The target is a Mov34/MPN/PAD-1 family protein from Cohnella.

Target sequence: MTAIRQANMSEAAREKLIRDCLARAPYETCGILLGTIENDRLYADEHRLVRNASAEPFATFRFDPADWVRVYYDAQKNQRSIVGIFHSHPQGSPTPSALDRAGWDGWATYWIVSLADGHANVHVFGRTPWNEWTKIATNPKPR

Starting minibinder sequence: MLRALKANRQGPSSFIAQVYDEDDGRKYYFYYDRDEDEFVTADGDRIPTRAAIDAVEDYLRRRR

Backbone model:
């Protein structure tokens, strides 16, 4: 597995992702990132929302299974690569919770969109071979 | 026979997966959660549930 060292997202794609997350605050928004991976660089050019079916959507997220299968199927049928999983933290934390770290396996990157006091930031993480989340450098103008 | 092509765990009891049916030559997509006893396919597709789950669990065991 190639460790991702840089994750890139265009300003337009970033703005659209943030807009969707802001529109659903204070609920956590979640979904996937579509794009490409070239060597140790990741380019995310679109996102797809997955309905948050968590019983506590202000503080946690859970992909609704039917919506997840639909989104997963659509990506495969359109020959798009899922390069990451994302969710928002409407209360502002830029870092993954213990629950975030415990569940997800096999994805190249994990993205957190923090929303605090009218500011939005995108944070990208990868998992080490030892299952730790480590922050990945980002570039706002990849293509 | 069903063969796993891709799968990712989403927690200790659940995964999302793509399988290939060697009998009809088609790919099928599903989510499974053992603790919630939940099996969900794309577009209501019907596939042998136990065979699909077993194929994916074998696949994930080999790739951990």
């Amino acid at each position: 597995m190639t460790a991702i060292r840089q994750a890139n997202m265009s300003e337009a794609a970033r703005e659209k992702l943030i807009r969707d997350c802001l529109a659903r605050a204070p609920y956590e928004t979640c979904g996937i990132l579509l794009g490409t991976i070239e060597n140790d660089r990741l380019y995310a050019d679109e996102h797809r929302l997955v309905r948050n079916a968590s019983a506590e959507p202000f503080a946690t997220f859970r992909f609704d299974p039917a919506d997840w299968v639909r989104v997963y199927y659509d990506a495969q049928k359109n020959q798009r690569s899922i390069v990451g999983i994302f969710h928002s933290h409407p209360q502002g934390s830029p870092t993954p919770s213990a629950l975030d770290r415990a569940g997800w396996d096999g994805w190249a990157t994990y993205w957190i969109v923090s929303l605090a006091d009218g500011h939005a930031n995108v944070h990208v993480f990868g998992r080490t071979p030892w299952n730790e989340w480590t922050k990945i450098a980002t570039n706002p103008k990849p293509r | 026979m069903l063969r796993a092509l891709k799968a990712n765990r989403q927690g200790p009891s659940s995964f999302i997966a793509q399988v290939y049916d060697e009998d009809d030559g088609r790919k099928y997509y599903f989510y499974y959660d053992r603790d919630e006893d939940e099996f969900v396919t794309a577009d209501g597709d019907r596939i042998p549930t136990r065979a699909a789950i077993d194929a994916v669990e074998d696949y994930l065991r080999r790739r951990r």

All structures and binding outcomes here are computational predictions, and none has been measured.

## Variant 1

Asn8→Ala/Arg9→Pro/Ile16→Val in the binder: predicted to bind far more poorly than the starting design, which remains the incumbent. Ala8 loses the hydrogen bond that Asn8 makes to the target's Gly106 backbone, along with its packing against Trp107. Pro9 loses a backbone hydrogen bond with target Asp105, plausibly because proline has no amide hydrogen and restricts the strand's shape. Val16 still meets target Trp68 and Tyr72, but neither it nor binder Val40 now rests on Val69.

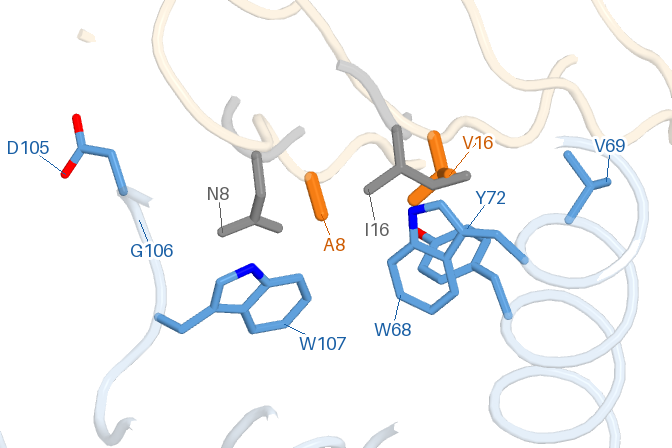
Ile16→Val and Asn8→Ala with target Trp68, Val69, Tyr72, Gly106 and Trp107, showing old side chains in gray, new ones in orange and target residues in blue. Only one of the repeated predictions is pictured each time, with dashes for its possible hydrogen bonds; the discussion ignores those that don't recur across predictions.

## Variant 2

The prediction for Arg9→Gln/Tyr31→Asp/Asp33→Asn is that binding is sharply down. On the binder's third strand, Tyr31 lies against Pro65 and Trp68 of a target helix, whereas Asp31 only grazes them. A short, charged side chain probably suits these nonpolar rings poorly. Gln9 also loses the backbone bond to target Asp105, while binder position 33 has no stable contact in either form.

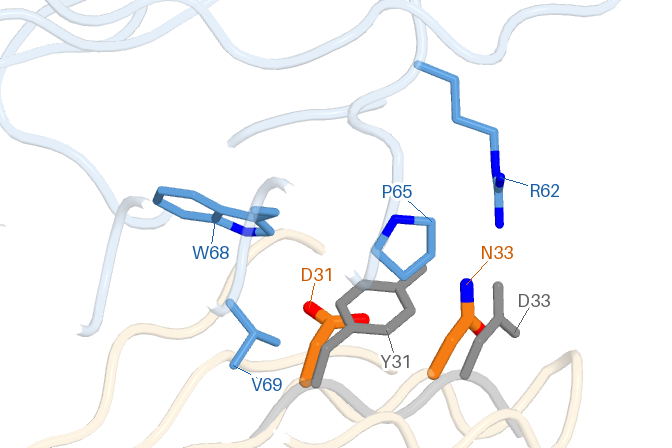
Tyr31→Asp and Asp33→Asn with target Arg62, Pro65, Trp68 and Val69.

## Variant 3

Variant Ile16→Val/Tyr31→Trp/Ala42→Leu, modelled against the target, gains affinity and becomes the incumbent. In a binder loop, Ala42 reaches only target Tyr73, while Leu42 also covers Val69 and Arg70. Trp31 keeps an aromatic ring on target Pro65 and Trp68, and the shorter Val16 gives up Val69. Elsewhere, binder Asn8 moves its hydrogen bond from target Gly106 to Tyr72. Leucine's wider coverage of the helix may explain the gain, but no mutation is tested alone, and all three carry forward.

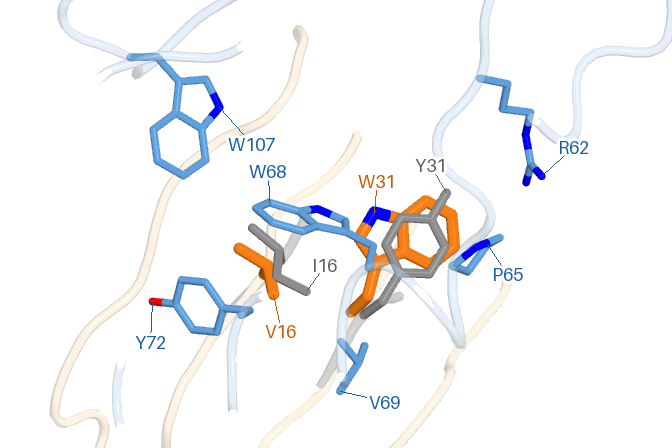
Ile16→Val and Tyr31→Trp with target Pro65, Trp68, Val69 and Tyr72.

## Variant 4

Lys6→Gln/Gln10→Ser/Trp31→Tyr is expected to make binding neither stronger nor weaker, so the incumbent stays. Ser10 preserves the hydrogen bond from Gln10 to target Trp68, and Tyr31 covers Pro65 and Trp68 as tryptophan does. Gln6 loses the hydrogen bond to target Gln76, and binder Gly11 loses its backbone bond to Gly103, while binder Val16 gains contact with Val69. These differences appear to be minor or to offset one another.

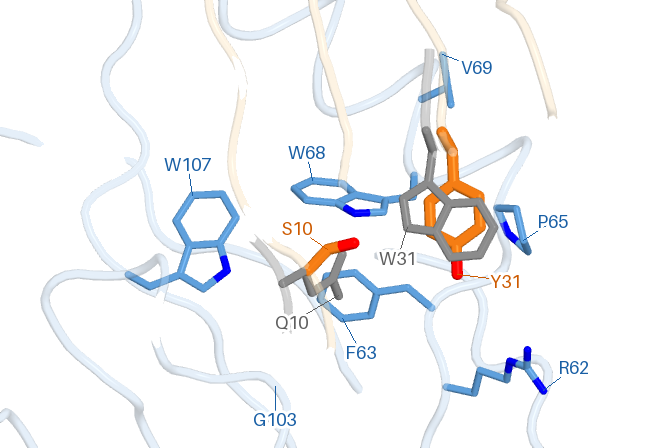
Gln10→Ser and Trp31→Tyr with target Phe63, Pro65, Trp68 and Gly103.

## Variant 5

For Gln10→Thr/Gly11→His/Val40→Tyr, computed binding shows a large loss relative to the incumbent. Thr10 touches target Trp68 but loses the hydrogen bond to it and the contact with Phe63. His11 rests against target Gly103 without the backbone bond that glycine makes. Tyr40 keeps target Pro65 but loses Ala66, so the added bulk seems to disturb the fit.

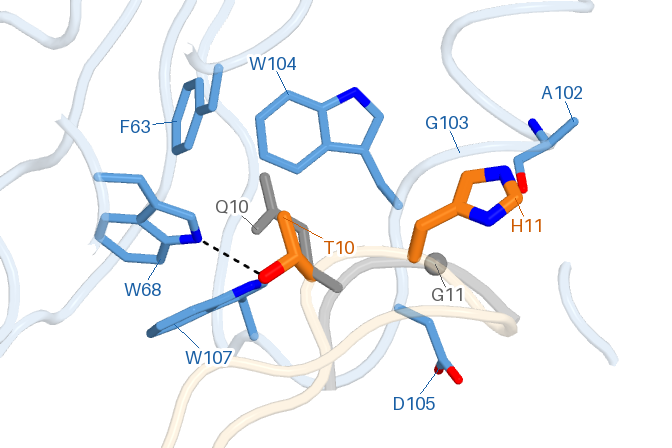
Gln10→Thr and Gly11→His with target Phe63, Trp68 and Gly103.

## Variant 6

Val16→Glu/Glu38→Ile/Val40→Arg in the binder: predicted to be a far poorer binder than the incumbent. The variant has no reliable placement on the target, so only the old contacts can guide an explanation. Val16 lies against target Trp68 and Tyr72, and Val40 against Pro65 and Ala66, where burying charges is probably costly. Isoleucine also cannot replace the salt bridge from Glu38 to target Arg62.

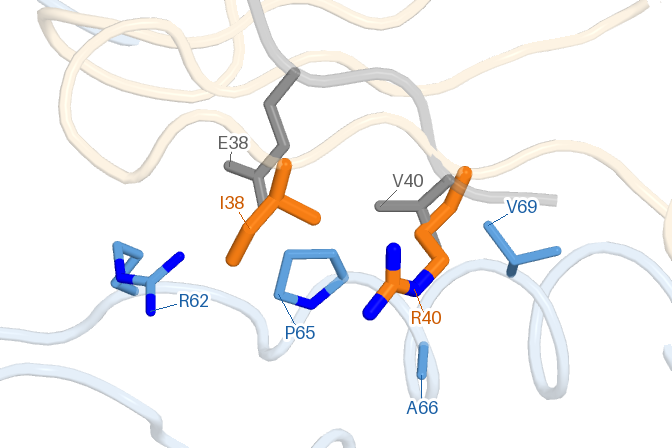
Val40→Arg and Glu38→Ile with target Arg62, Pro65, Ala66 and Val69.

## Variant 7

The call for Val16→Ala/Ala17→Asn/Trp31→Phe is that predicted binding falls steeply. The modelled complex is too uncertain to assign new contacts. Ala16 and Phe31 both shrink side chains that meet target Trp68, which may leave its ring poorly covered. Binder Ala17 only skims target Tyr72 in the incumbent, and the effect of replacing it is unclear.

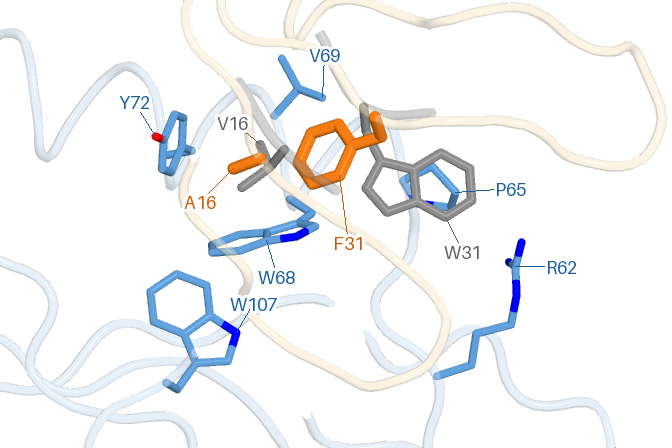
Trp31→Phe and Val16→Ala, laid onto the incumbent's pose, with target Pro65, Trp68 and Tyr72.

## Variant 8

Variant Asn8→Ser/Gln10→Glu/Tyr29→Asp shows a large loss in modelled affinity. Ser8 stays against target Trp107 but loses the hydrogen bond to Tyr72. Glu10 leaves target Phe63 and Trp68, including the hydrogen bond, for Trp104. On the third strand, Asp29 keeps target Tyr72 and Tyr73 but offers them no ring and no longer reaches Gln76. A new salt bridge from binder Arg64 to target Asp105 apparently cannot compensate.

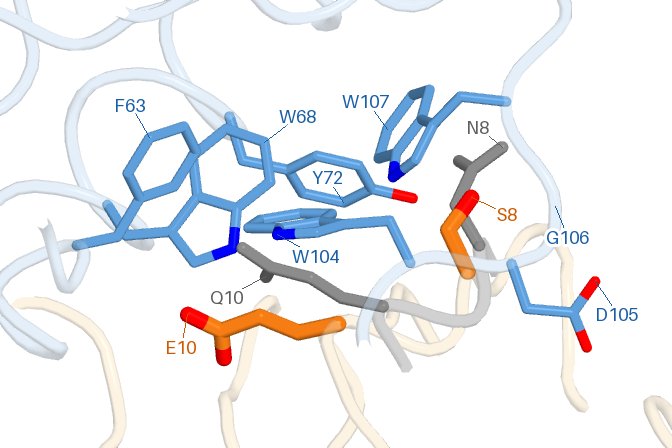
Gln10→Glu and Asn8→Ser with target Phe63, Trp68, Tyr72, Trp104 and Trp107.

## Variant 9

There is reason to expect that Gln18→Phe/Tyr29→Gln/Glu38→Asp makes binding much weaker. Phe18 turns a glancing contact with target Gln76 into packing, but binder Lys6 loses its hydrogen bond there. Where Tyr29 spans target Tyr72, Tyr73 and Gln76, Gln29 meets only Tyr73. Asp38 keeps the negative charge yet loses the salt bridge to target Arg62, suggesting that glutamate's extra length matters.

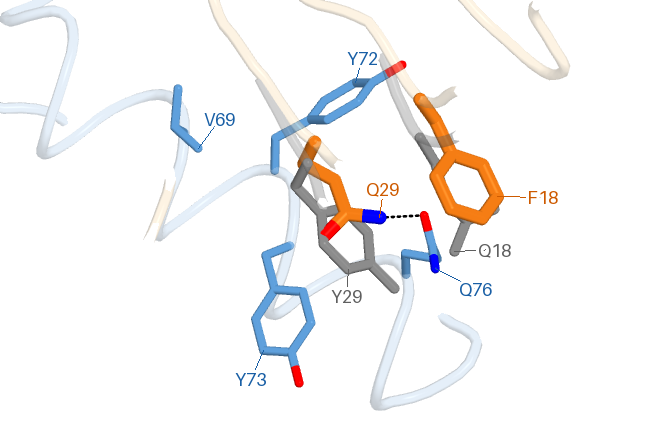
Tyr29→Gln and Gln18→Phe with target Tyr72, Tyr73 and Gln76.

## Variant 10

For Asn8→Asp/Val16→Ile/Phe30→Tyr, computed binding is about level with the incumbent, which is kept. Asp8 reproduces asparagine's hydrogen bond to target Tyr72 and its contact with Trp107. Ile16 adds target Val69 and binder Gln10 picks up Trp104, while either ring at binder position 30 only brushes Val69. Position 16 therefore seems to accept both valine and isoleucine.

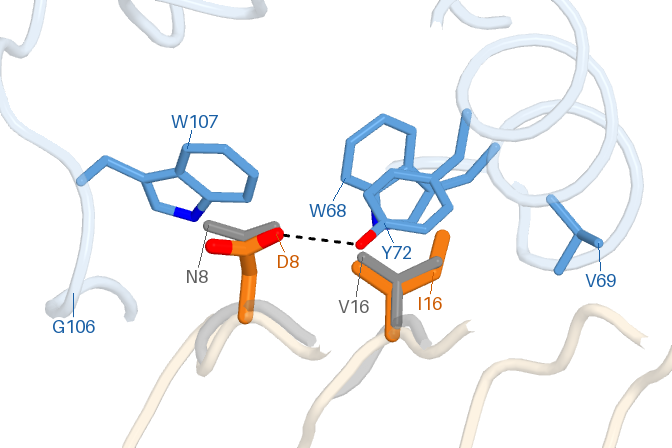
Val16→Ile and Asn8→Asp with target Trp68, Val69, Tyr72 and Trp107.

## Variant 11

Ala17→Lys/Glu38→Ser/Val40→Leu in the binder: predicted to bind much less well than the incumbent. No dependable bound arrangement emerges. Ser38 removes the charge that pairs with target Arg62, and Leu40 may fit less well than valine against Pro65 and Ala66. Lys17 adds a long, charged side chain where alanine hardly meets the target. Their separate effects cannot be resolved.

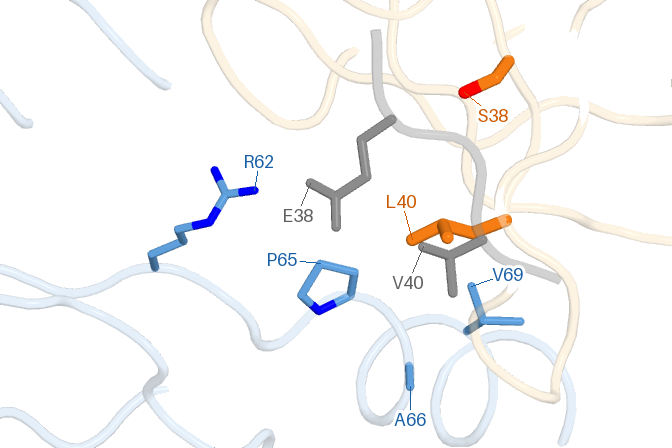
Val40→Leu and Glu38→Ser with target Arg62, Pro65 and Ala66.

## Variant 12

The prediction for Gln10→Met/Val16→Met/Glu38→Met is that binding is far down. Nonpolar contact spreads: Met10 lies against target Trp68, Trp104 and Trp107, Met16 adds Val69, and Met38 meets Pro65. However, the hydrogen bond to target Trp68 and the salt bridge to Arg62 disappear, as does the backbone bond from binder Gly11 to Gly103. Extra packing seems a poor substitute for these polar interactions.

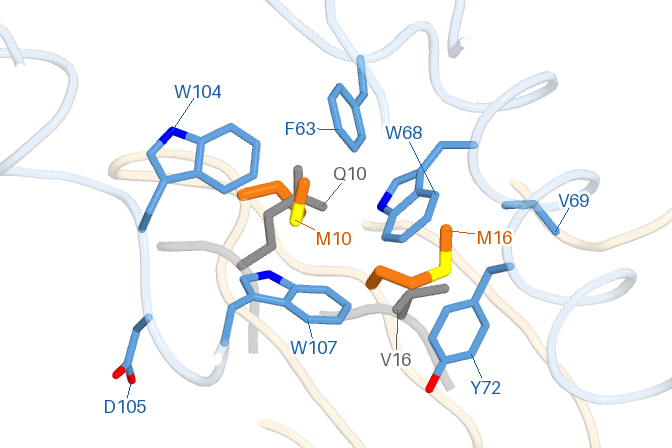
Gln10→Met and Val16→Met with target Trp68, Val69, Trp104 and Trp107.

## Variant 13

Variant Asn8→Met/Gln10→Asn/Leu42→Glu, modelled against the target, shows a large drop in affinity. Its position on the target is uncertain, leaving the new contacts unknown. Methionine is ill suited to replace the hydrogen bond from Asn8 to target Tyr72, and Glu42 puts a charge where leucine covers Val69, Arg70 and Tyr73. Any attraction to target Arg70 appears insufficient. Asn10 retains an amide, and its part is unclear.

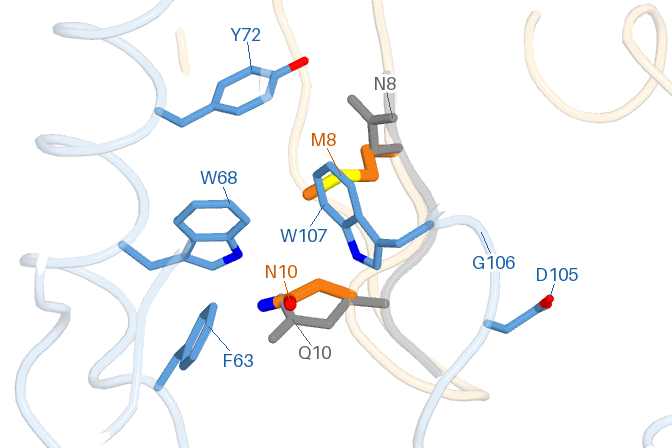
Asn8→Met and Gln10→Asn, laid onto the incumbent's pose, with target Trp68, Tyr72 and Trp107.

## Variant 14

Asn8→Tyr/Phe30→Leu/Leu42→Met is expected to weaken binding greatly. Tyr8 lies against target Tyr72, Gly106 and Trp107 but lacks asparagine's hydrogen bond. Met42 keeps target Val69 and Tyr73 while losing Arg70, and binder position 30 remains marginal. The lost bond and narrower helix coverage may both contribute, though these modest changes do not fully explain so large a drop.

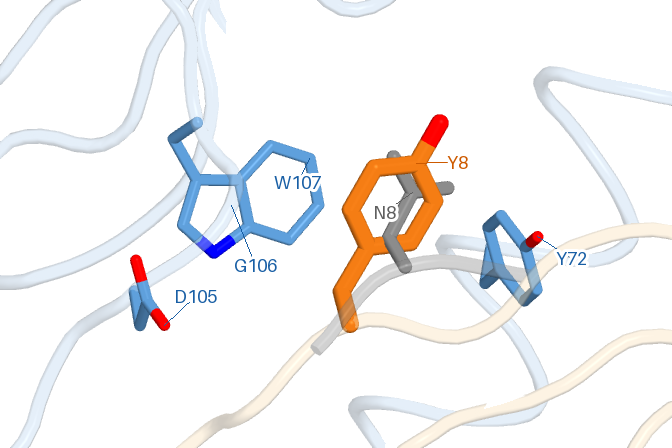
Asn8→Tyr with target Tyr72, Asp105, Gly106 and Trp107.

## Variant 15

For Lys6→Asn/Asn8→Gln/Gln10→Asp, computed binding shows a gain over the incumbent, and all three mutations carry forward. The binder's first strand rearranges its hydrogen bonds. Asn6 gives up lysine's bond to target Gln76 and engages Tyr72, with backbone hydrogen bonding as well. Gln8 leaves target Tyr72 and Trp107 to bond with the Gly106 backbone. Asp10 keeps the bond to target Trp68, presumably accepting it from the indole NH, and trades packing against Phe63 for Trp107.

Nearby, binder Gly11 switches its backbone partner from target Gly103 to Asp105, binder Pro12 settles against Gly103, and binder Val16 gains Val69. The strand may fit the target's helix and loop better this way, but the credit belongs to the mutations as a set.

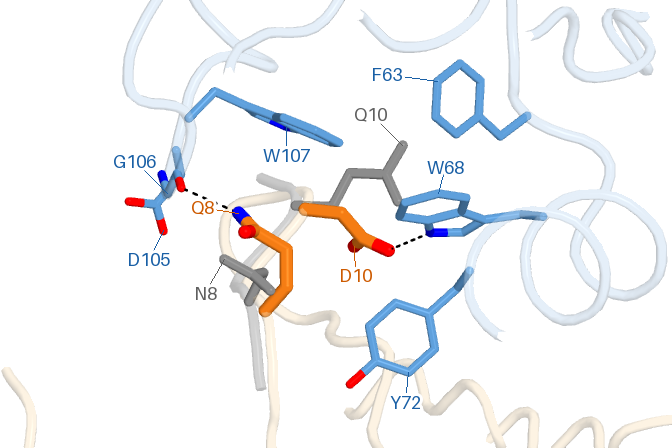
Gln10→Asp and Asn8→Gln with target Trp68, Tyr72, Asp105, Gly106 and Trp107.

## Variant 16

Asn6→Asp/Tyr29→Asp/Leu42→Val in the binder: predicted to bind far more weakly than the new incumbent. Asp29 keeps target Tyr73 but exchanges Tyr72 and Gln76 for Val69, and the shorter Val42 loses Tyr73. Asp6 bonds to target Tyr73 and Gln76 in place of Tyr72. Binder Ala17 and Gln18 gain backbone bonds to Tyr73, while the first strand loses its links to target Asp105, Gly106 and Trp107. The pattern suggests that the binder shifts on the helix at the expense of the loop.

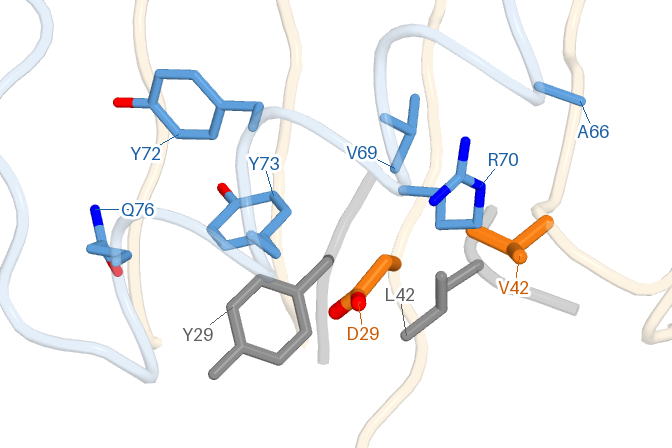
Leu42→Val and Tyr29→Asp with target Val69, Arg70, Tyr72, Tyr73 and Gln76.

## Final design

The best design is variant 15, which is predicted to bind far better than the start. It carries Lys6→Asn/Asn8→Gln/Gln10→Asp/Ile16→Val/Tyr31→Trp/Ala42→Leu, and its interface is modelled with confidence.

Final sequence: MLRALNAQRDGPSSFVAQVYDEDDGRKYYFWYDRDEDEFVTLDGDRIPTRAAIDAVEDYLRRRR

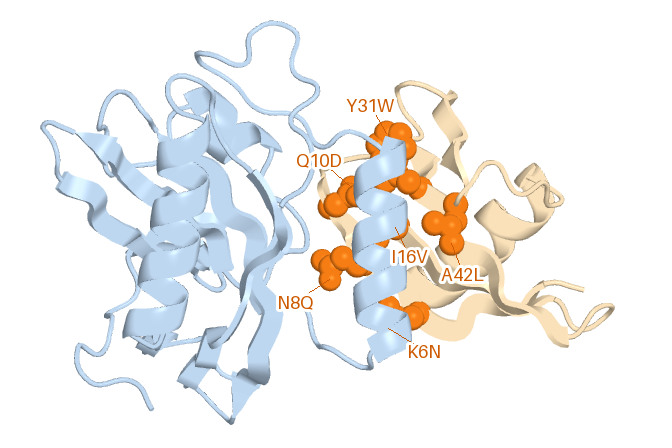
The whole final complex, with the target pale blue, the binder pale orange and side chains that differ from the start as orange spheres.

## What the target wants

The predictions favor nonpolar coverage of the target helix from Pro65 to Gln76. On the binder, that means tyrosine at 29 against target Tyr72, Tyr73 and Gln76, and tryptophan or tyrosine at 31 against Pro65 and Trp68. Branched side chains complete the surface: valine or isoleucine at 16 beside target Trp68 and Tyr72, valine at 40 over Pro65 and Ala66, and leucine at 42 across Val69, Arg70 and Tyr73.

Around this patch, they favor specific polar partners. Binder Glu38 pairs with target Arg62, and position 10 hydrogen bonds to Trp68, as aspartate, glutamine and serine each can. The preferred first strand combines Asn6, Gln8 and Asp10 with Gly11, linking target Tyr72 and Trp68 to the loop from Asp105 to Trp107.

Because mutations always come in groups, the cautions for single positions are inferences. The predictions disfavor charges at binder positions 16, 29, 31, 40 and 42, larger residues at 11 and 40, proline at 9, any tested replacement of Glu38, and trading the hydrogen bonds at 8 and 10 for nonpolar bulk.